User: The target is the monooxygenase ycnE from Legionella: MITVFATLTAKAGRESEVKEALLALVKPTRQESGCIEYHFYQGQDNPCEFVCFEKWESRAHLDQHRQANHLRACLAKIEIWLGKPVTMIISDKISA

The starting binder is this nanobody: EVQLVESGGGVVQPGGSLRLSCAASGFTLSEVTMYWYRQAAGIERELIASINLEGEIVYVDSVKGRFTISRDNSENTMYLQMNSLRAEDTGLYYCAKDRPLTGDDNFLGGIENKVWGQGTLVTVSS

Structure prediction before any mutation:
Amino acid sequence: MITVFATLTAKAGRESEVKEALLALVKPTRQESGCIEYHFYQGQDNPCEFVCFEKWESRAHLDQHRQANHLRACLAKIEIWLGKPVTMIISDKISA
Amino acid sequence: EVQLVESGGGVVQPGGSLRLSCAASGFTLSEVTMYWYRQAAGIERELIASINLEGEIVYVDSVKGRFTISRDNSENTMYLQMNSLRAEDTGLYYCAKDRPLTGDDNFLGGIENKVWGQGTLVTVSS
């Protein structure tokens, strides 16, 4: 089981465009094999900050997701509205 | 071997037009996202337009309405039609695609994750 936190930072004034594009990923991603959880969060104090919380059955499923056309198309579309590359932390849960 | 070759740059007066070409080899252009970047002297390359693998096109505000991406899949070539050119459009224009990602990559997108052509120079001057 693989847990991922991905961080996206929109340019000021592009929060709505980024948000809309990210929300469109939810349904196709949840239909992928091995997707256990897929949720987006927006920062309350900084609405340009977005976090995706993901859980995948295996590293292989995560790797397949990273090649999925819907993800690649979305990231390419929004890259012009992002201030930084998307970052990811593949994580272990340390609490019960 | 993957190659991208830009052409069509030149010197033009303000208000003029140019059409840039990006000829691709070693991959099928319509199966990937393609990008146009430009670089003014002393500045980092900036993304100005893209066409993703689903055919969705995005432009930065500074070129929207003046520049048009297109592609010809039979020629494996992407184009940038640039109209109403301004002095601030002067720079080296690159086409790019995303490089293949590995399992060790901890970030996505950005200049470091691109495969580049050599660029074509556009000069807008009176």
């Amino acid at each position: 089981m693989i847990t991922v936190f991905a961080t996206l930072t929109a340019k000021a004034g592009r929060e709505s465009e980024v948000k809309e594009a990210l929300l469109a990923l939810v349904k196709p991603t949840r239909q992928e094999s091995g997707c256990i959880e897929y949720h987006f969060y927006q920062g309350q104090d900084n609405p340009c900050e977005f976090v995706c919380f993901e859980k995948w059955e295996s590293r292989a499923h995560l790797d397949q997701h990273r090649q999925a056309n819907h993800l690649r198309a979305c990231l390419a579309k929004i890259e012009i509205w992002l201030g930084k590359p998307v970052t990811m932390i593949i994580s272990d849960k340390i609490s019960a | 071997e993957v190659q991208l070759v830009e052409s069509g740059g030149g010197v033009v007066q303000p208000g003029g037009s140019l059409r840039l070409s990006c000829a691709a080899s070693g991959f099928t252009l319509s199966e990937v996202t393609m990008y146009w970047y430009r670089q003014a002297a002393g500045i980092e390359r900036e993304l100005i337009a893209s066409i993703n693998l689903e055919g969705e096109i995005v432009y930065v505000d500074s070129v929207k309405g003046r520049f048009t991406i297109s592609r010809d899949n039979s020629e494996n070539t992407m184009y940038l039609q640039m109209n109403s050119l301004r002095a601030e459009d002067t720079g080296l224009y690159y086409c790019a695609k995303d490089r293949p990602l590995t399992g060790d990559d901890n970030f996505l997108g950005g200049i470091e994750n691109k495969v580049w052509g050599q660029g074509t120079l556009v000069t807008v001057s009176s």

Where does it sit on the target?

Model: Its CDR1, CDR2 and nearby framework cover a helical stretch of the target that includes Ala73, Ala76, Lys77, Glu79 and Ile80. CDR3 reaches the target's Arg59 and Arg66 and pairs with a strand at Val86 and Met88. Numbering is sequential along each chain, not by an antibody scheme. All structures and binding effects here are computed, not measured.

User: What does N52F do to the binder?

Model: Asn52 in CDR2 rests against target Ala73 and hydrogen-bonds to its backbone. With phenylalanine, predicted binding is weaker. The variant has no reliable pose, so the cause is uncertain, but the ring cannot form that hydrogen bond and may be too bulky.

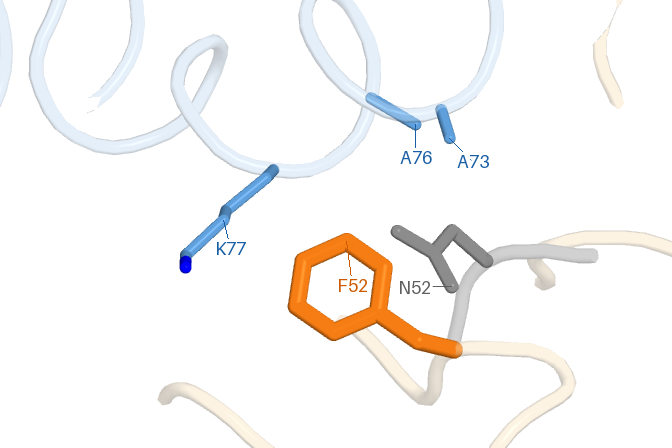
N52F near target Ala73, Ala76 and Lys77, with the old side chain gray, the new one orange and target residues blue. These views use one predicted model apiece and draw its polar contacts as dashes; the text goes by what most predictions agree on, which may be fewer bonds.

User: And G103Y, in CDR3?

Model: Gly103 makes a backbone hydrogen bond to target Arg59. The replacement leaves predicted binding about the same. Tyrosine keeps that bond, lies against target Arg59 and Asp63, and hydrogen-bonds to Asp63, yet these additions bring no clear benefit.

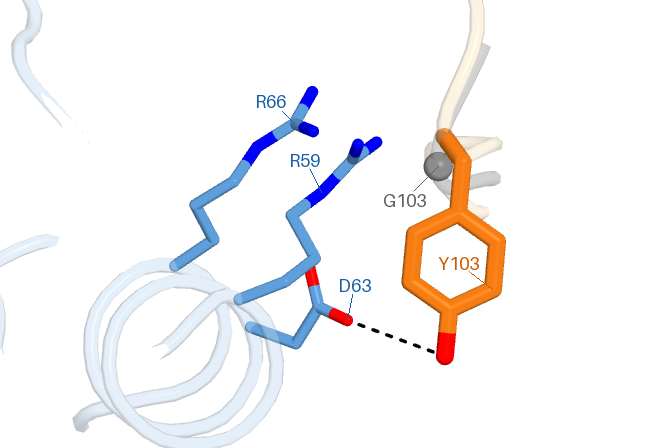
G103Y with target Arg59, Asp63 and Arg66.

User: What about L101M?

Model: Leu101, also in CDR3, only grazes target Arg66 and Gln67. The modelled interaction is essentially unchanged. Methionine settles against Arg66, while binder Lys64 comes near the like-charged target Arg14. One sizeable hydrophobic side chain seems to serve as well as the other.

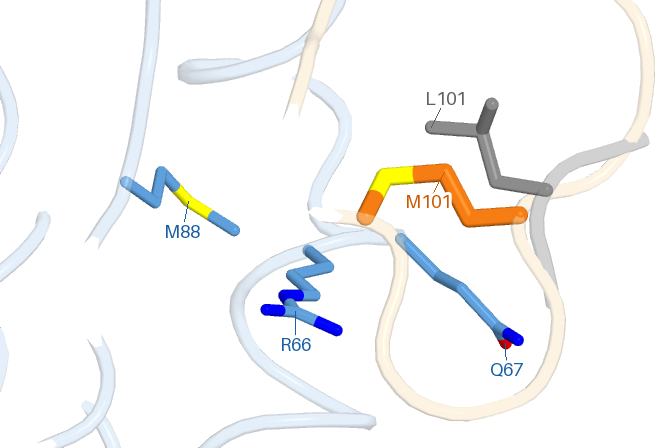
L101M beside target Arg66, Gln67 and Met88.

User: How does G103P fare?

Model: This again replaces the glycine whose backbone bonds to target Arg59. The variant is a better predicted binder and becomes the parent sequence. Proline keeps the same bond and adds no contact. Its ring restricts the backbone far more than glycine or tyrosine does, which may hold the loop in a suitable shape.

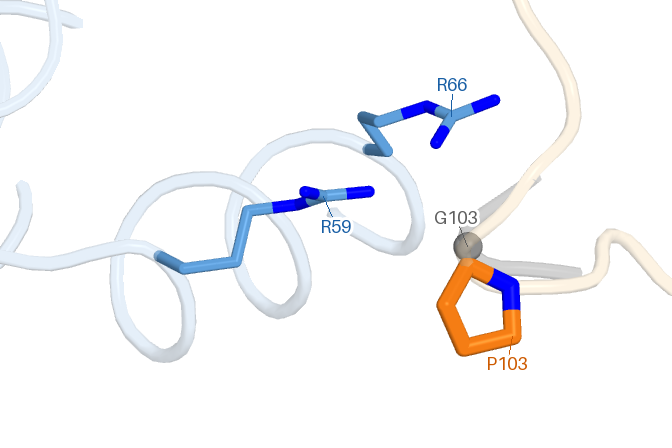
G103P with target Arg59 and Arg66.

User: What happens with V58A?

Model: Val58 in CDR2 leans on target Lys77 and Ile80. Predicted binding holds about level, and the parent sequence keeps valine. Alanine still reaches Ile80, suggesting that the lost contact with Lys77 matters little.

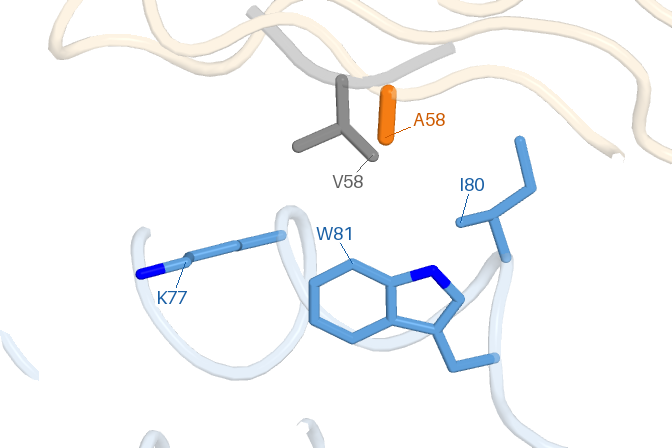
V58A near target Lys77, Ile80 and Trp81.

User: And G110Y?

Model: Gly110 in CDR3 hydrogen-bonds through its backbone to target Glu79. Tyrosine makes this a poorer predicted binder. Its placement is too uncertain to read contacts from, though a large ring may not fit where the backbone approaches Glu79.

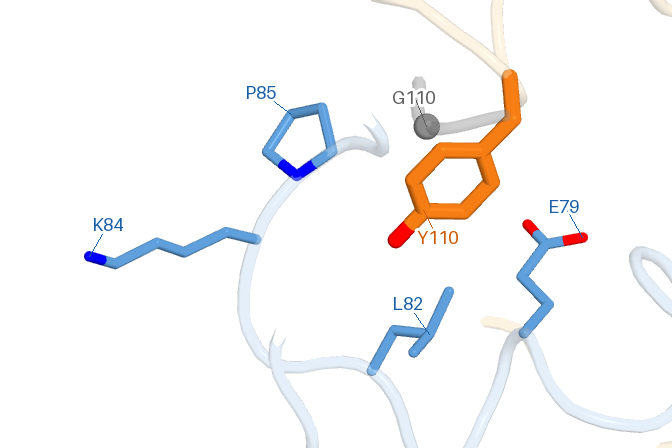
G110Y with target Glu79, Leu82, Lys84 and Pro85.

User: What does F107T do?

Model: Phe107 in CDR3 lies against Thr87 on the target's strand. The modelled interaction gets stronger, so F107T joins G103P in the parent sequence. Threonine only brushes target Pro85, Val86 and Thr87, so contacts do not explain the gain. As a beta-branched residue it favors an extended backbone, which might help its neighbors pair with the strand.

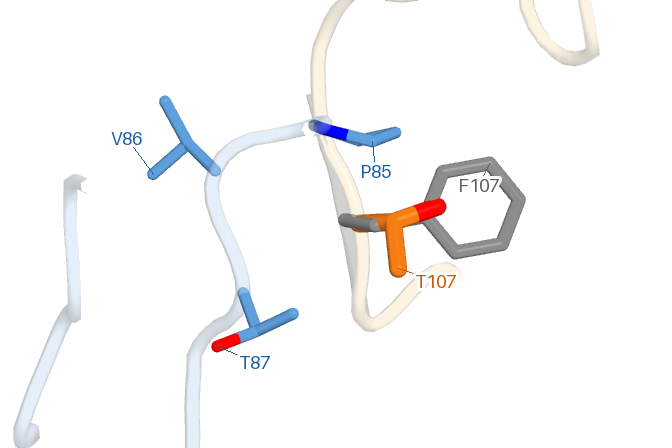
F107T beside target Pro85, Val86 and Thr87.

User: How about Y59F?

Model: Tyr59 in CDR2 has only marginal contact with target Ile80. There is no appreciable change in predicted binding, and the replacement is not kept. Phenylalanine is just as peripheral, so the hydroxyl appears unimportant to the interface.

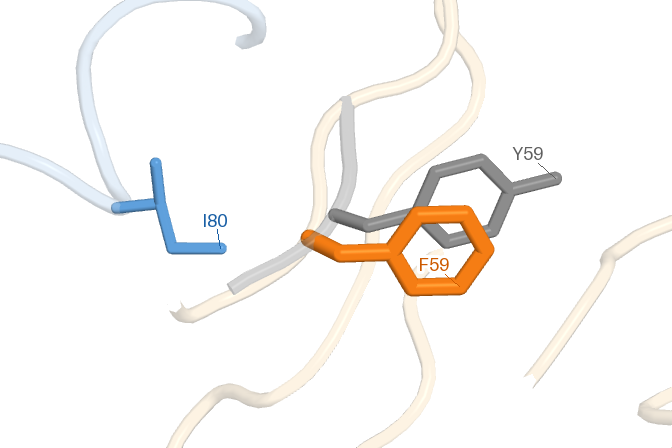
Y59F near target Ile80.

User: What is the effect of Y35D?

Model: Tyr35 in CDR1 lightly touches target Ala76 and Glu79. Predicted binding is far weaker with aspartate, and no dependable pose emerges. A negative charge near Glu79 could be repelled, and losing the ring could undermine the binder's own surface. Light contact does not guarantee that a residue is dispensable.

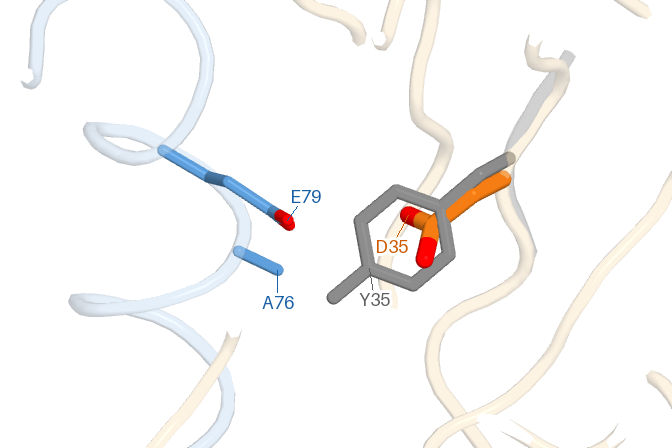
Y35D with target Ala76 and Glu79.

User: And G109L?

Model: Gly109 in CDR3 skims target Glu79 and Pro85. Here the modelled interaction gets weaker. Leucine contacts target Leu75, Glu79 and Val86 and bonds backbone to backbone with Val86, while binder Leu108 gains contacts with target Arg66, Arg72 and Val86. However, binder Asn52 loses its hold on target Ala73, and binder Leu53 leaves target Arg72. Accommodating leucine seems to shift CDR3 at the expense of CDR2.

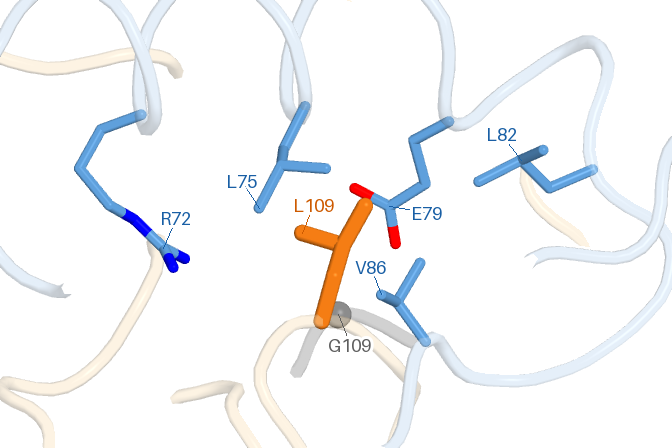
G109L among target Arg72, Leu75, Glu79, Leu82 and Val86.

User: What about S50D?

Model: Ser50 in CDR2 just reaches target Ala76. The variant is a poorer predicted binder. Aspartate touches Ala76 just as lightly, and binder Val58 gains contact with target Trp81, but binder Asn52 and Leu53 again part from target Ala73 and Arg72, respectively. A charge beside this nonpolar patch may unsettle CDR2.

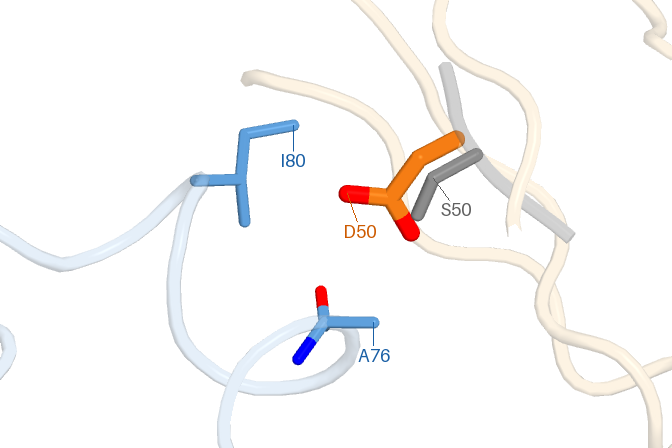
S50D near target Ala76 and Ile80.

User: How does L101G compare?

Model: In the current parent sequence, Leu101 rests on target Arg66. Predicted binding is weaker with glycine, which makes no consistent target contact. Since methionine is tolerated, the position probably needs a side chain long enough to reach Arg66, and glycine may also loosen the loop.

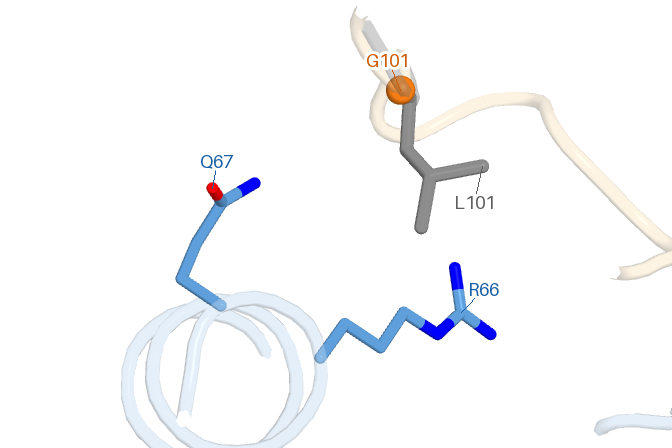
L101G with target Arg66 and Gln67.

User: What happens with G110K?

Model: This replaces the glycine whose backbone bonds to target Glu79. The modelled interaction gets much weaker. Lysine lies against target Pro85 and the bond to Glu79 disappears, although binder Tyr35 and Val58 gain contacts with target Ala76 and Trp81. Together with G110Y, this suggests that glycine's small size or backbone freedom matters more than offering Glu79 an opposite charge.

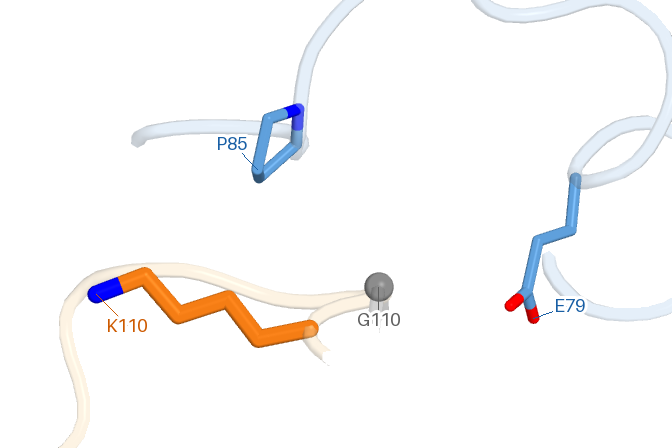
G110K beside target Glu79 and Pro85.

User: And T33S?

Model: Thr33 in CDR1 sits against target Ala76. Serine gives a far better predicted binder and enters the parent sequence. It only grazes target Arg72 and Ala76, but binder Tyr35, Glu56 and Val58 now nestle against target Ala76, Lys77 and Trp81, respectively. Removing a methyl group may let the surrounding surface seat more closely. Some of those contacts also appear in poorer variants, so they are unlikely to be the whole explanation.

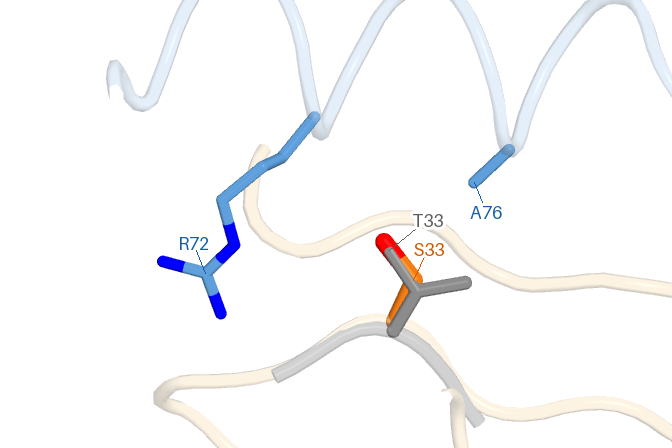
T33S near target Arg72 and Ala76.

User: What does N106G do?

Model: Asn106 in CDR3 shares a backbone-to-backbone hydrogen bond with target Met88. Predicted binding stays much the same, and asparagine is retained. Glycine preserves the bond, which needs no side chain, and binder Leu101 picks up contact with target Arg66.

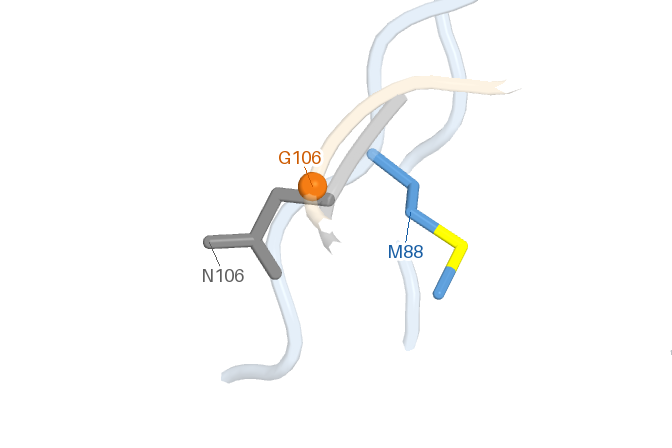
N106G with target Met88.

User: How about N106I?

Model: The same asparagine, paired with the backbone of target Met88, gives way to a branched hydrophobic residue. The variant is a comparable predicted binder and is not carried forward. The bond persists with isoleucine too, so this position appears to work mainly through its backbone.

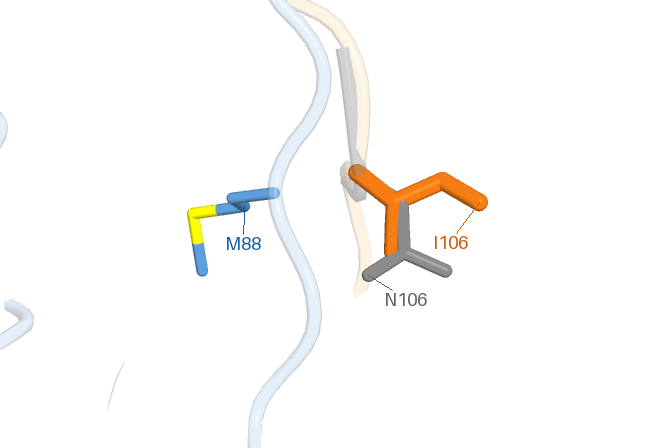
N106I beside target Met88.

User: And N52M?

Model: Asn52 still touches target Ala73 and hydrogen-bonds to its backbone. With methionine, predicted binding is much weaker. The new side chain spreads over target Ala73, Ala76 and Lys77 but lacks the hydrogen bond. Binder Leu53, Glu54 and Val58 lose contact with target Arg72, Ala73 and Trp81, respectively, though binder Leu101 gains target Arg66. As with phenylalanine, hydrophobic bulk seems a poor substitute for a compact polar anchor.

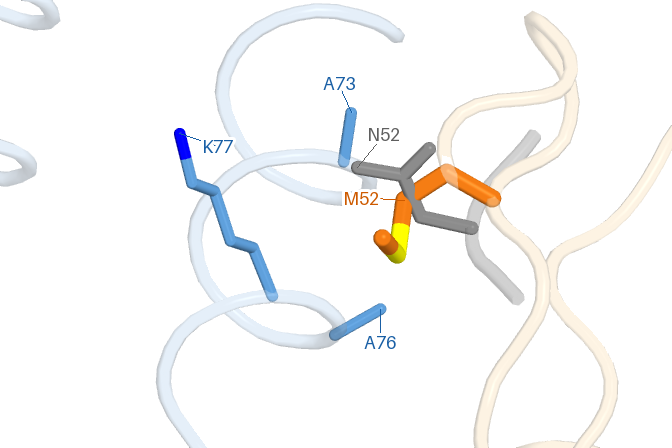
N52M near target Ala73, Ala76 and Lys77.

User: Which variant ranks highest overall?

Model: T33S/G103P/F107T, a far better predicted binder than the starting nanobody, with a confidently modelled interface. Its sequence is: EVQLVESGGGVVQPGGSLRLSCAASGFTLSEVSMYWYRQAAGIERELIASINLEGEIVYVDSVKGRFTISRDNSENTMYLQMNSLRAEDTGLYYCAKDRPLTPDDNTLGGIENKVWGQGTLVTVSS

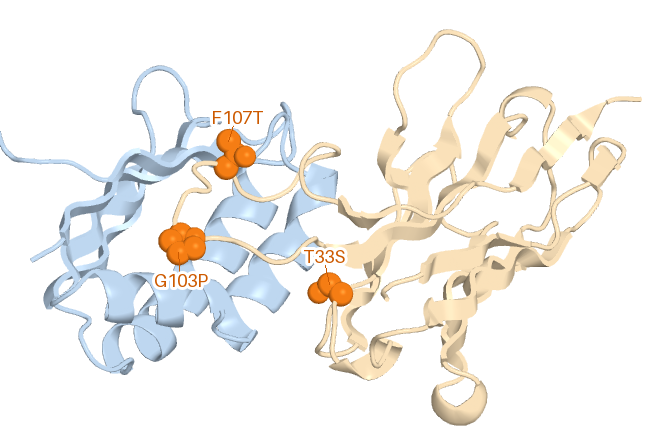
The whole final complex, with the target pale blue, the binder pale orange and the side chains of T33S/G103P/F107T as orange spheres.

User: What does this target want from a binder?

Model: The predictions favor a close fit along its helical face. Binder Asn52 anchors to the backbone of target Ala73, binder Tyr35 covers target Ala76, and the binder's hydrophobic Leu47, Val58 and Val60 gather around target Ile80. Small, uncharged serine suits binder positions 33 and 50. The target's charges have partners too, though no variant tests them directly: Glu79 meets binder Tyr37 and Lys114, Lys77 meets binder Glu56, and Arg14 meets binder Asp61.

In CDR3, the predictions favor residues that support backbone hydrogen bonds to target Arg59, Arg66, Glu79, Val86 and Met88. That means proline at binder position 103, threonine at 107 and glycine at 109 and 110, with Leu108 against target Leu75 and a side chain such as leucine or methionine at 101. Binder positions 58, 59 and 106 tolerate the replacements tried.

The changes to avoid, by these predictions, are hydrophobic bulk at binder position 52, aspartate at 35 or 50, large side chains at 109 or 110, and glycine at 101. Extra contacts appear to be worth little when they cost the hydrogen bonds to target Ala73 or Glu79.